# Fitting a minibinder to a helix and a strand edge

How can one small protein satisfy greasy side chains, charged groups and backbone hydrogen-bonding sites all at once? That is the problem posed by this site on an AsnC family protein from Saccharopolyspora, where a helix lies beside a strand. Covering nonpolar surface is generally favorable, but polar groups that lose their water need new partners.

Target sequence: MGLQALIGVFAAAGTTREALTALLTEQEEIARAWTTAGSADALALIHARDSDHLEQIILRLQRTKAVVHTRTQILLTELVSRG

Starting 70-residue minibinder: NEEREKEKEKVKKELSERAQKLVQKLKENGADVEEIFKALRKLKKYAKKKYGDLLSSKEVDIIFFQNLNI

Predicted starting complex, target first:
Amino acid sequence: MGLQALIGVFAAAGTTREALTALLTEQEEIARAWTTAGSADALALIHARDSDHLEQIILRLQRTKAVVHTRTQILLTELVSRG
Amino acid sequence: NEEREKEKEKVKKELSERAQKLVQKLKENGADVEEIFKALRKLKKYAKKKYGDLLSSKEVDIIFFQNLNI
């Protein structure tokens, strides 16, 4: 049983979309990611095996020079699923 | 029952507030992300022992990750 989360990624000033894409692409656990119109520069959908794995993912992102900080939201019950 | 669910929500809120305060204090003191996770792991372990009859291990994990800003 795993944890499903959305991680907001806040990048350093001047980080290009190409650089952000590259760093997110390197993370095997990211299923999908988007730029947003909101405060986060990217929002990444992540599947982790457990809480230790999620912690490892966050640490790895934070060690990336372009990442200033992250915000984690755990996804619980899927209310709608189409397609 | 409803009283147990209300107690659960009260404890979840208190734990979330404690976790957020701990993170904020550590960041103000210059702690890095690894140090913050180490401290959170200790608080999480304590919470699992104290509230094990009320909250599952997974529920505690979720509380500590929800809205985590690091």

All structures and outcomes here come from computation, and none has been measured in an experiment. Each design is made from, and compared with, the best so far, called the baseline. Mutations are always in the binder, and target residues are labelled as such.

## 1. V33Y, F37I, I70T

Q: On the binder's second helix, V33 touches target L59 and Q62, while F37 covers target E55, I58 and L59. The last residue, I70, meets target I58. What do V33Y, F37I and I70T do?

A: Predicted affinity is far lower, and no reliable bound structure emerges. Disturbed packing along the target helix is plausible, though no single mutation can be blamed.

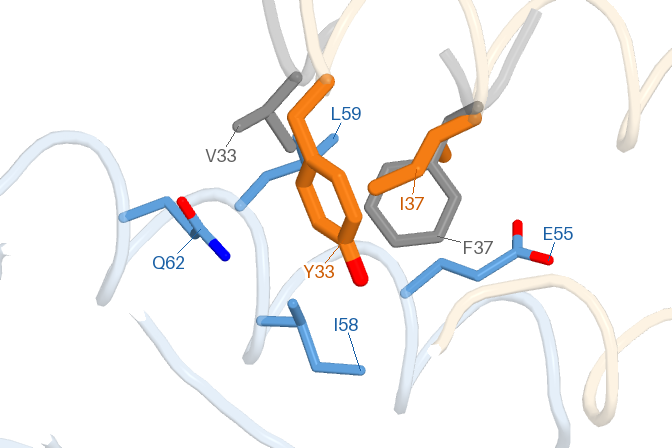
F37I and V33Y, with old side chains in gray, new ones in orange, and target E55, I58, L59 and Q62 in blue. These views use one predicted model apiece and draw its polar contacts as dashes; a bond that most other predictions lack is treated as absent in the text.

## 2. D61V, Q66G, N69D

Q: D61, on the third helix, touches target S51. Loop residue Q66 hydrogen-bonds to target Q73 and the backbone of target I74, and strand residue N69 rests on target R71. How do D61V, Q66G and N69D fare?

A: They are predicted to diminish binding greatly. V61 still touches target S51 and D69 gains a salt bridge to target R71, but G66 makes only a backbone bond to target I74. Binder F65 also loses much of its packing, so the flexible glycine may loosen this region.

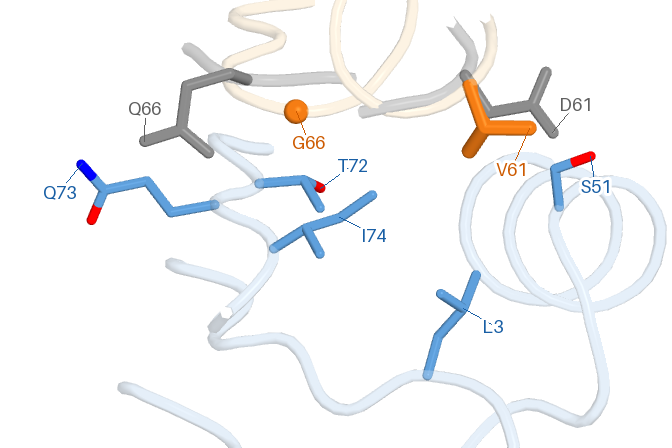
Q66G and D61V near target S51, Q73 and I74.

## 3. F37N, F65M, L68D

Q: F37 lies on the target helix, third-helix F65 nestles among target S51, L54, E55, I58 and I74, and L68 pairs its backbone with target T72. What follows from F37N, F65M and L68D?

A: The design is much less likely to bind, by the model, and its placement is uncertain. Removing both rings probably costs nonpolar packing.

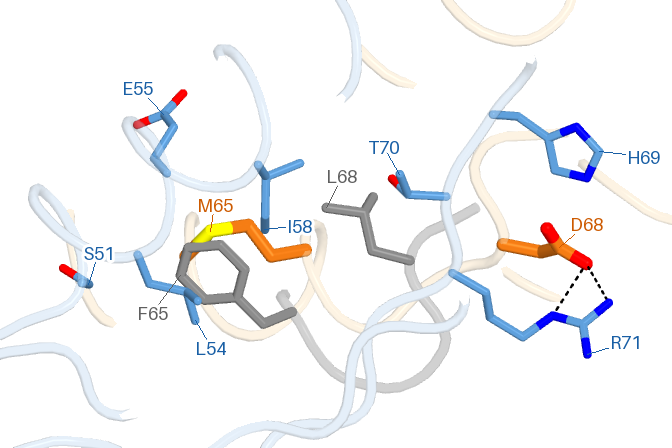
F65M and L68D with target L54, E55, I58 and R71.

## 4. I70R

Q: The side chain of I70 touches target I58, while its backbone bonds to target Q62 and T70. What does I70R do alone?

A: It makes a far poorer predicted binder, with no dependable pose. Long, charged arginine seems ill suited to the space beside target I58.

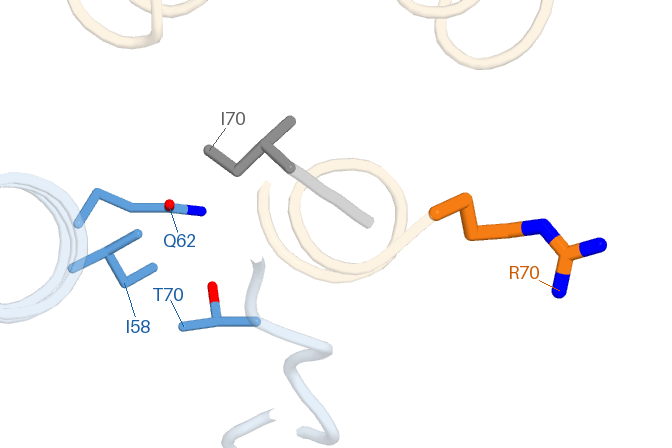
I70R overlaid on the baseline pose, with target I58, Q62 and T70.

## 5. F37I, D61E, F65Y

Q: F37 and F65 both contact target E55 and I58, and D61 touches target S51. What happens with F37I, D61E and F65Y?

A: Predicted affinity drops sharply. The complex is too uncertain to reveal why, although branched isoleucine may cover the target helix less well than a flat ring.

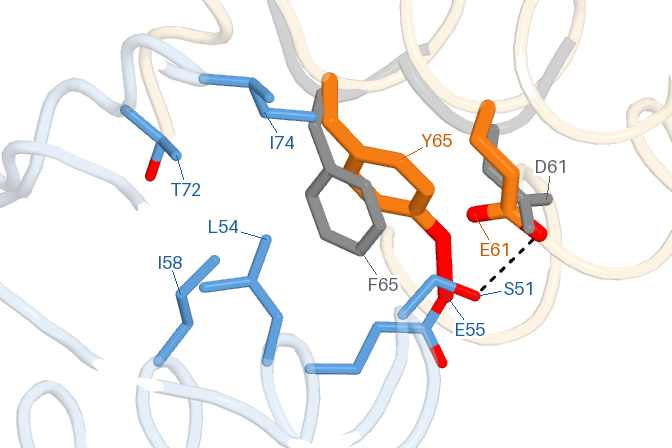
F65Y and D61E among target S51, L54, E55 and I74.

## 6. F37K, R41Q, L68F

Q: F37 rests against target I58 and L59, nearby R41 forms a salt bridge with target E55, and L68 pairs with target T72. How does the binder respond to F37K, R41Q and L68F?

A: By the model, it is far less likely to bind, and no clear arrangement appears. Lysine brings charge to a greasy patch and glutamine cannot form a salt bridge; either could contribute.

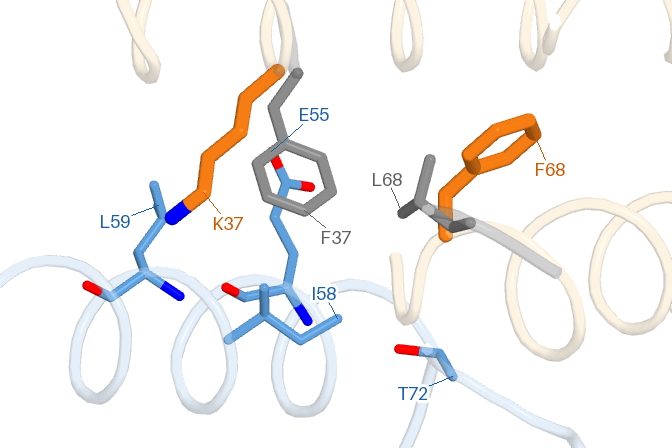
L68F and F37K overlaid on the baseline pose, with target E55, I58, L59 and T72.

## 7. Q66F

Q: Q66 lies against target Q73, hydrogen-bonding to it and to the backbone of target I74. What is the effect of Q66F?

A: This mutation alone is predicted to diminish binding severely, leaving no trustworthy pose. A phenyl ring cannot replace the hydrogen bonds of an amide, which suggests that they matter here.

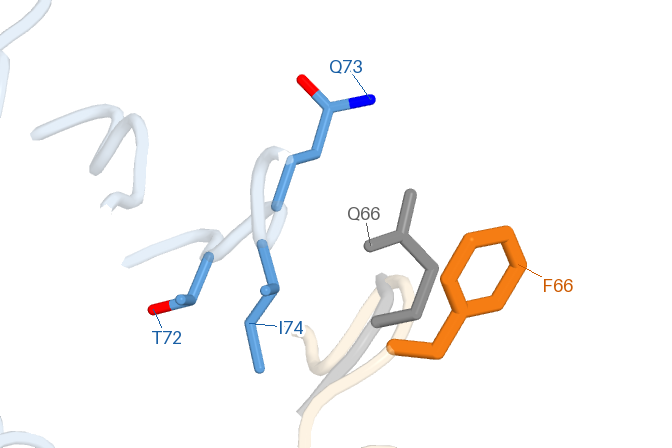
Q66F beside target T72, Q73 and I74.

## 8. F37H, K44E, N69Q

Q: F37 covers target I58 and L59, second-helix K44 grazes target S51, and N69 leans on target R71. Where do F37H, K44E and N69Q lead?

A: The result is a much poorer predicted binder that cannot be placed reliably. Histidine may be too polar for this patch, but the charge reversal and the longer amide confound that reading.

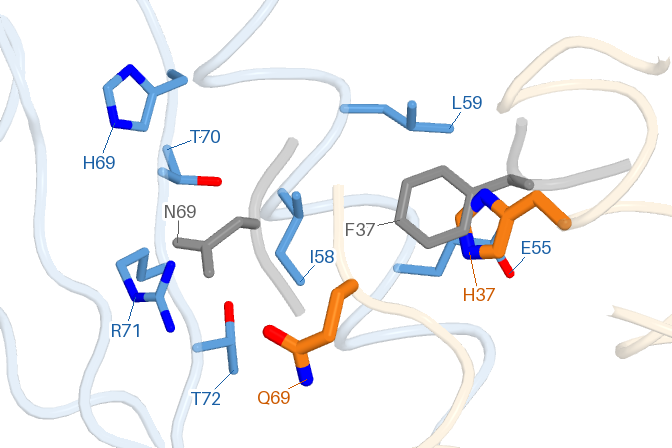
F37H and N69Q with target I58, L59, H69 and R71.

## 9. I70V

Q: I70 ends the binder's strand, with its side chain against target I58. What comes of I70V, which removes one carbon?

A: Predicted affinity is higher, and this design becomes the baseline. V70 keeps the backbone bonds to target Q62 and T70 but no longer reaches target I58, and binder E34 loses its salt bridge to target R63. The contacts do not explain the gain; perhaps a smaller residue lets the strand settle more easily.

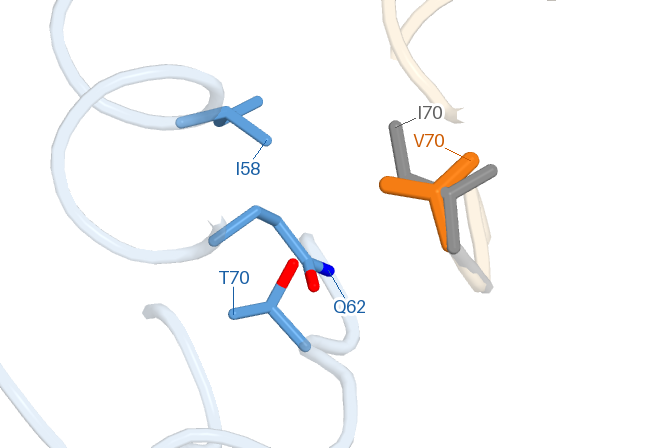
I70V beside target I58, Q62 and T70.

## 10. I62V, N67G, N69D

Q: Third-helix I62 touches target I74 and L76, strand residue N67 bonds to target T72 and Q73, and N69 meets target R71. What do I62V, N67G and N69D bring?

A: Together they are predicted to boost binding, and all join V70 in the baseline. V62 keeps its packing, and G67 retains only the backbone pairing with target T72. D69 gains a hydrogen bond to target H69 and a salt bridge to target R71, while binder E34 regains its bridge. Charge pairing may help, though D69 is never tested alone and does not rescue design 2.

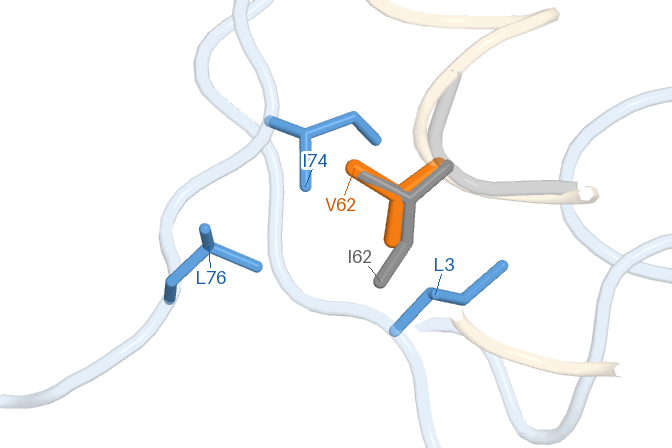
I62V near target L3, I74 and L76.

## 11. K58S, Q66K, V70F

Q: Third-helix K58 contacts target G2 and L3, Q66 bonds to target Q73 and I74, and V70 bonds to target Q62 and T70. How do K58S, Q66K and V70F perform?

A: Binding is far less likely, by the model, and no convincing complex forms. Given design 7, losing the glutamine is a reasonable suspect.

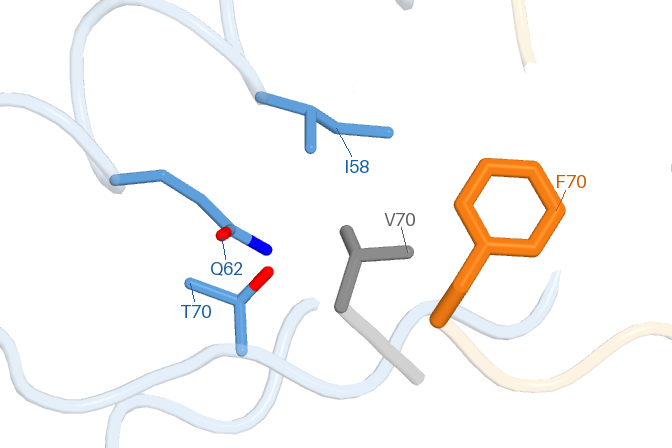
V70F with target I58, Q62 and T70.

## 12. F37L, D61L, F65V

Q: F37 and F65 share target E55 and I58, and D61 sits by target S51. What results from the aliphatic mutations F37L, D61L and F65V?

A: Predicted affinity is much lower, and the binder shifts. L61 adds contacts with target L3 and I74, but neither L37 nor V65 reaches target I58, which binder L68 now touches. Side-chain shape and size appear to matter as well as greasiness.

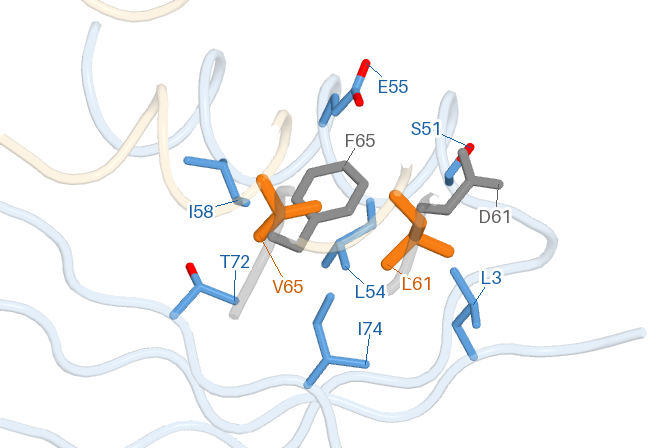
F65V and D61L among target L3, S51, L54 and I74.

## 13. V33L, K58F, D61V

Q: V33 touches target L59 and Q62, K58 bonds to the backbone of target G2, and D61 meets target S51. What about V33L, K58F and D61V?

A: Predicted affinity is essentially unchanged, so the baseline stays. L33 reaches target I58, F58 touches target L3 and L76, and V61 adds target L3. These gains may be offset, since the bond to target G2 disappears and binder V62 loses its packing.

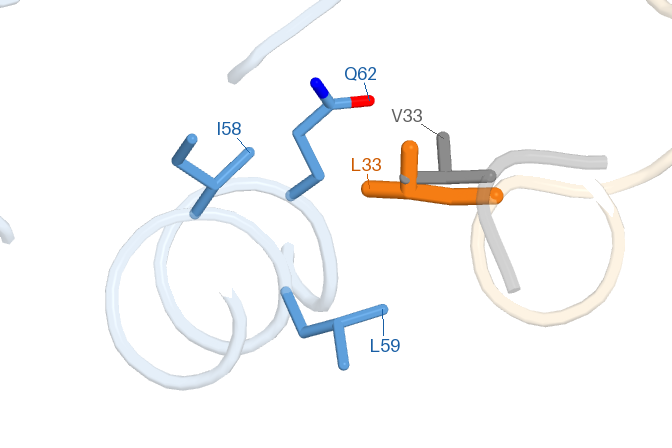
V33L against target I58, L59 and Q62.

## 14. F65L, Q66K, V70F

Q: F65 spans the target's helix and strand, while Q66 and V70 hydrogen-bond along that strand. What is predicted for F65L, Q66K and V70F?

A: This is a far poorer predicted binder, without a credible pose. It shares Q66K and V70F with design 11, so the smaller residue at 65 need not be the cause.

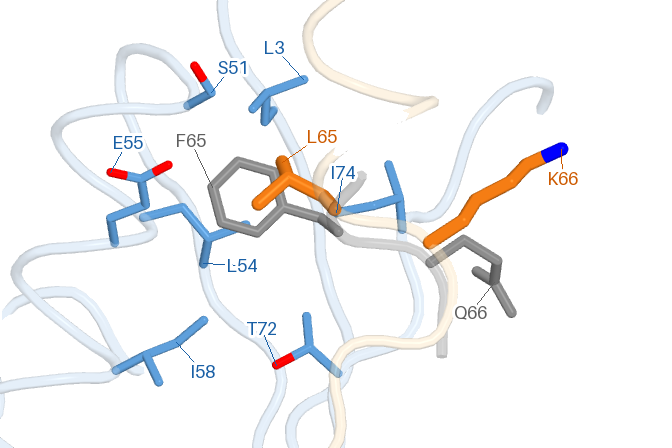
F65L and Q66K near target L54, E55, T72 and I74.

## 15. V33L, D61I, F65Y

Q: V33 rests on target L59 and Q62, D61 on target S51, and F65 on a patch including target L54, E55 and I74. How do V33L, D61I and F65Y turn out?

A: The design is more likely to bind, by the model, and becomes the baseline. L33 adds target I58, I61 moves to target L3, and Y65 hydrogen-bonds to target E55 while keeping much of the ring's packing. These gains presumably outweigh lost contacts, including those to target R63 and G2. Tyrosine also appears in design 5, so its setting seems to matter.

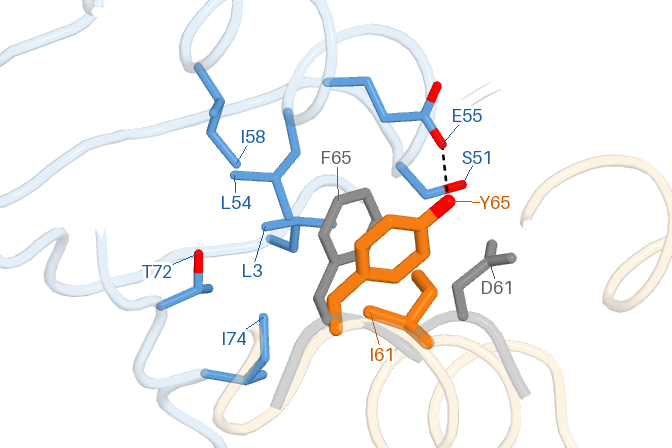
F65Y and D61I with target L3, L54, E55 and I74.

## 16. V70F

Q: V70 holds target Q62 and T70 through its backbone. What does V70F do by itself?

A: Predicted affinity is lower. The backbone bonds survive, but the ring gains no packing. Binder I61 picks up target S51 while Y65 loses target I74, suggesting that the extra bulk nudges the interface out of place.

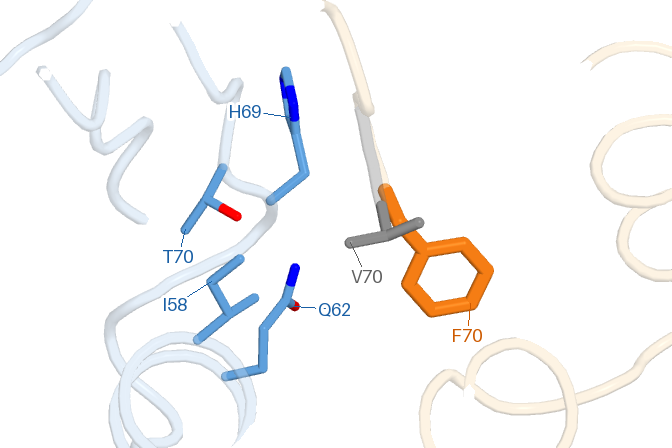
V70F near target I58, Q62, H69 and T70.

## 17. E9K, Q20E, L22M

Q: E9, Q20 and L22 lie on the binder's first helix and make no lasting contact with the target. What happens with E9K, Q20E and L22M?

A: Predicted binding stays about level, and the baseline is kept. The new residues do not engage the target either, which probably explains the result.

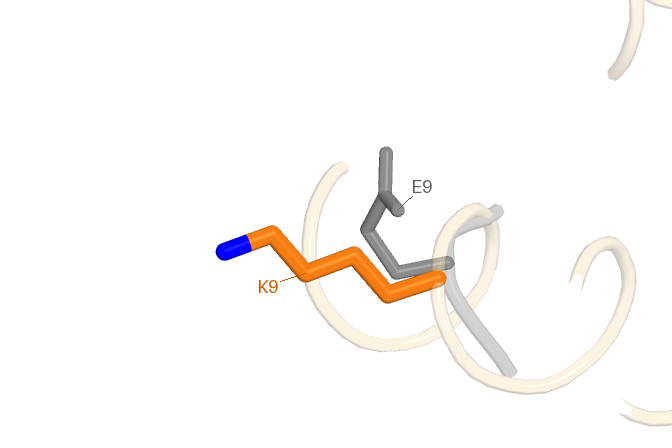
E9K, with no target residue close enough to draw.

## 18. K58R, Y65F, Q66K

Q: K58 now touches target L76, Y65 bonds to target E55, and Q66 bonds to target Q73 and I74. What follows from K58R, Y65F and Q66K?

A: They are predicted to diminish binding steeply. R58 reaches target M1 and G2, and F65 packs without the hydrogen bond, but K66 merely brushes target T72. Since F65 serves in earlier baselines, the lost glutamine bonds are the likelier cause.

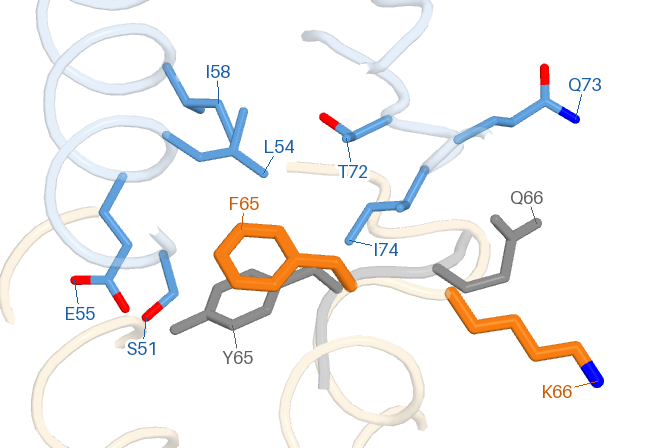
Y65F and Q66K beside target E55, T72, Q73 and I74.

## 19. I61D, Y65L, V70F

Q: I61 touches target L3, Y65 both covers and bonds to target E55, and V70 pairs with target T70. How do I61D, Y65L and V70F fare?

A: Predicted affinity is far lower. D61 bonds to target S51 and the F70 backbone adds target H69, but L65 loses target E55, and binder L33, E34 and R41 lose packing on the target helix. New polar contacts, even salt bridges from binder E34 and K44, apparently cannot compensate.

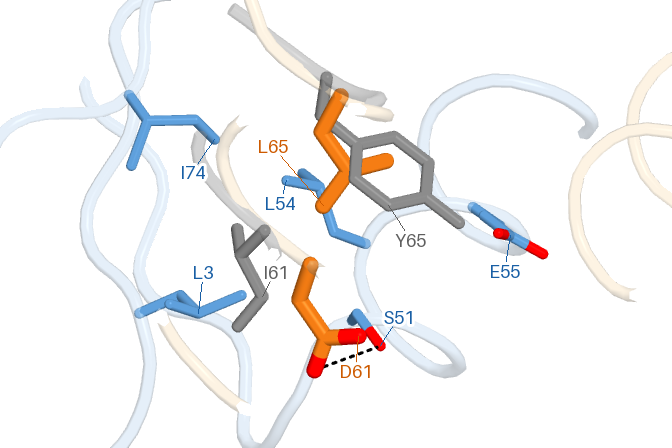
Y65L and I61D among target L3, S51, E55 and I74.

## What this target asks of a binder

Design 15 is the best overall and a far better predicted binder than the start. It carries V33L, D61I, I62V, F65Y, N67G, N69D and I70V.

Final sequence: NEEREKEKEKVKKELSERAQKLVQKLKENGADLEEIFKALRKLKKYAKKKYGDLLSSKEVIVIFYQGLDV

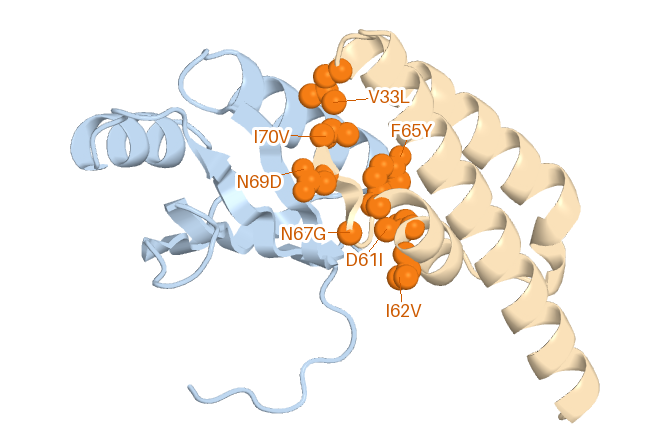
The final complex, with the target pale blue, the binder pale orange and the side chains that differ from the start as orange spheres.

The clearest preferences come from single mutations. The predictions favor glutamine at binder position 66, hydrogen-bonded to target Q73 and I74, and compact valine at 70, ending a strand that pairs with the backbone of target T70 and T72.

The other preferences are less certain because those mutations come in groups. Against the target helix, the predictions favor leucine at 33, phenylalanine at 37 and an aromatic ring at 65, where tyrosine can join binder R41 in engaging target E55. They also lean toward a nonpolar residue at 61 near target L3, and aspartate at 69 near target H69 and R71.

The predictions argue against replacing binder Q66, putting a bulky residue at 70, or trading the rings at 37 and 65 for smaller side chains. Overall, they favor a binder that keeps the target helix closely covered while satisfying the hydrogen bonds of the neighboring strand.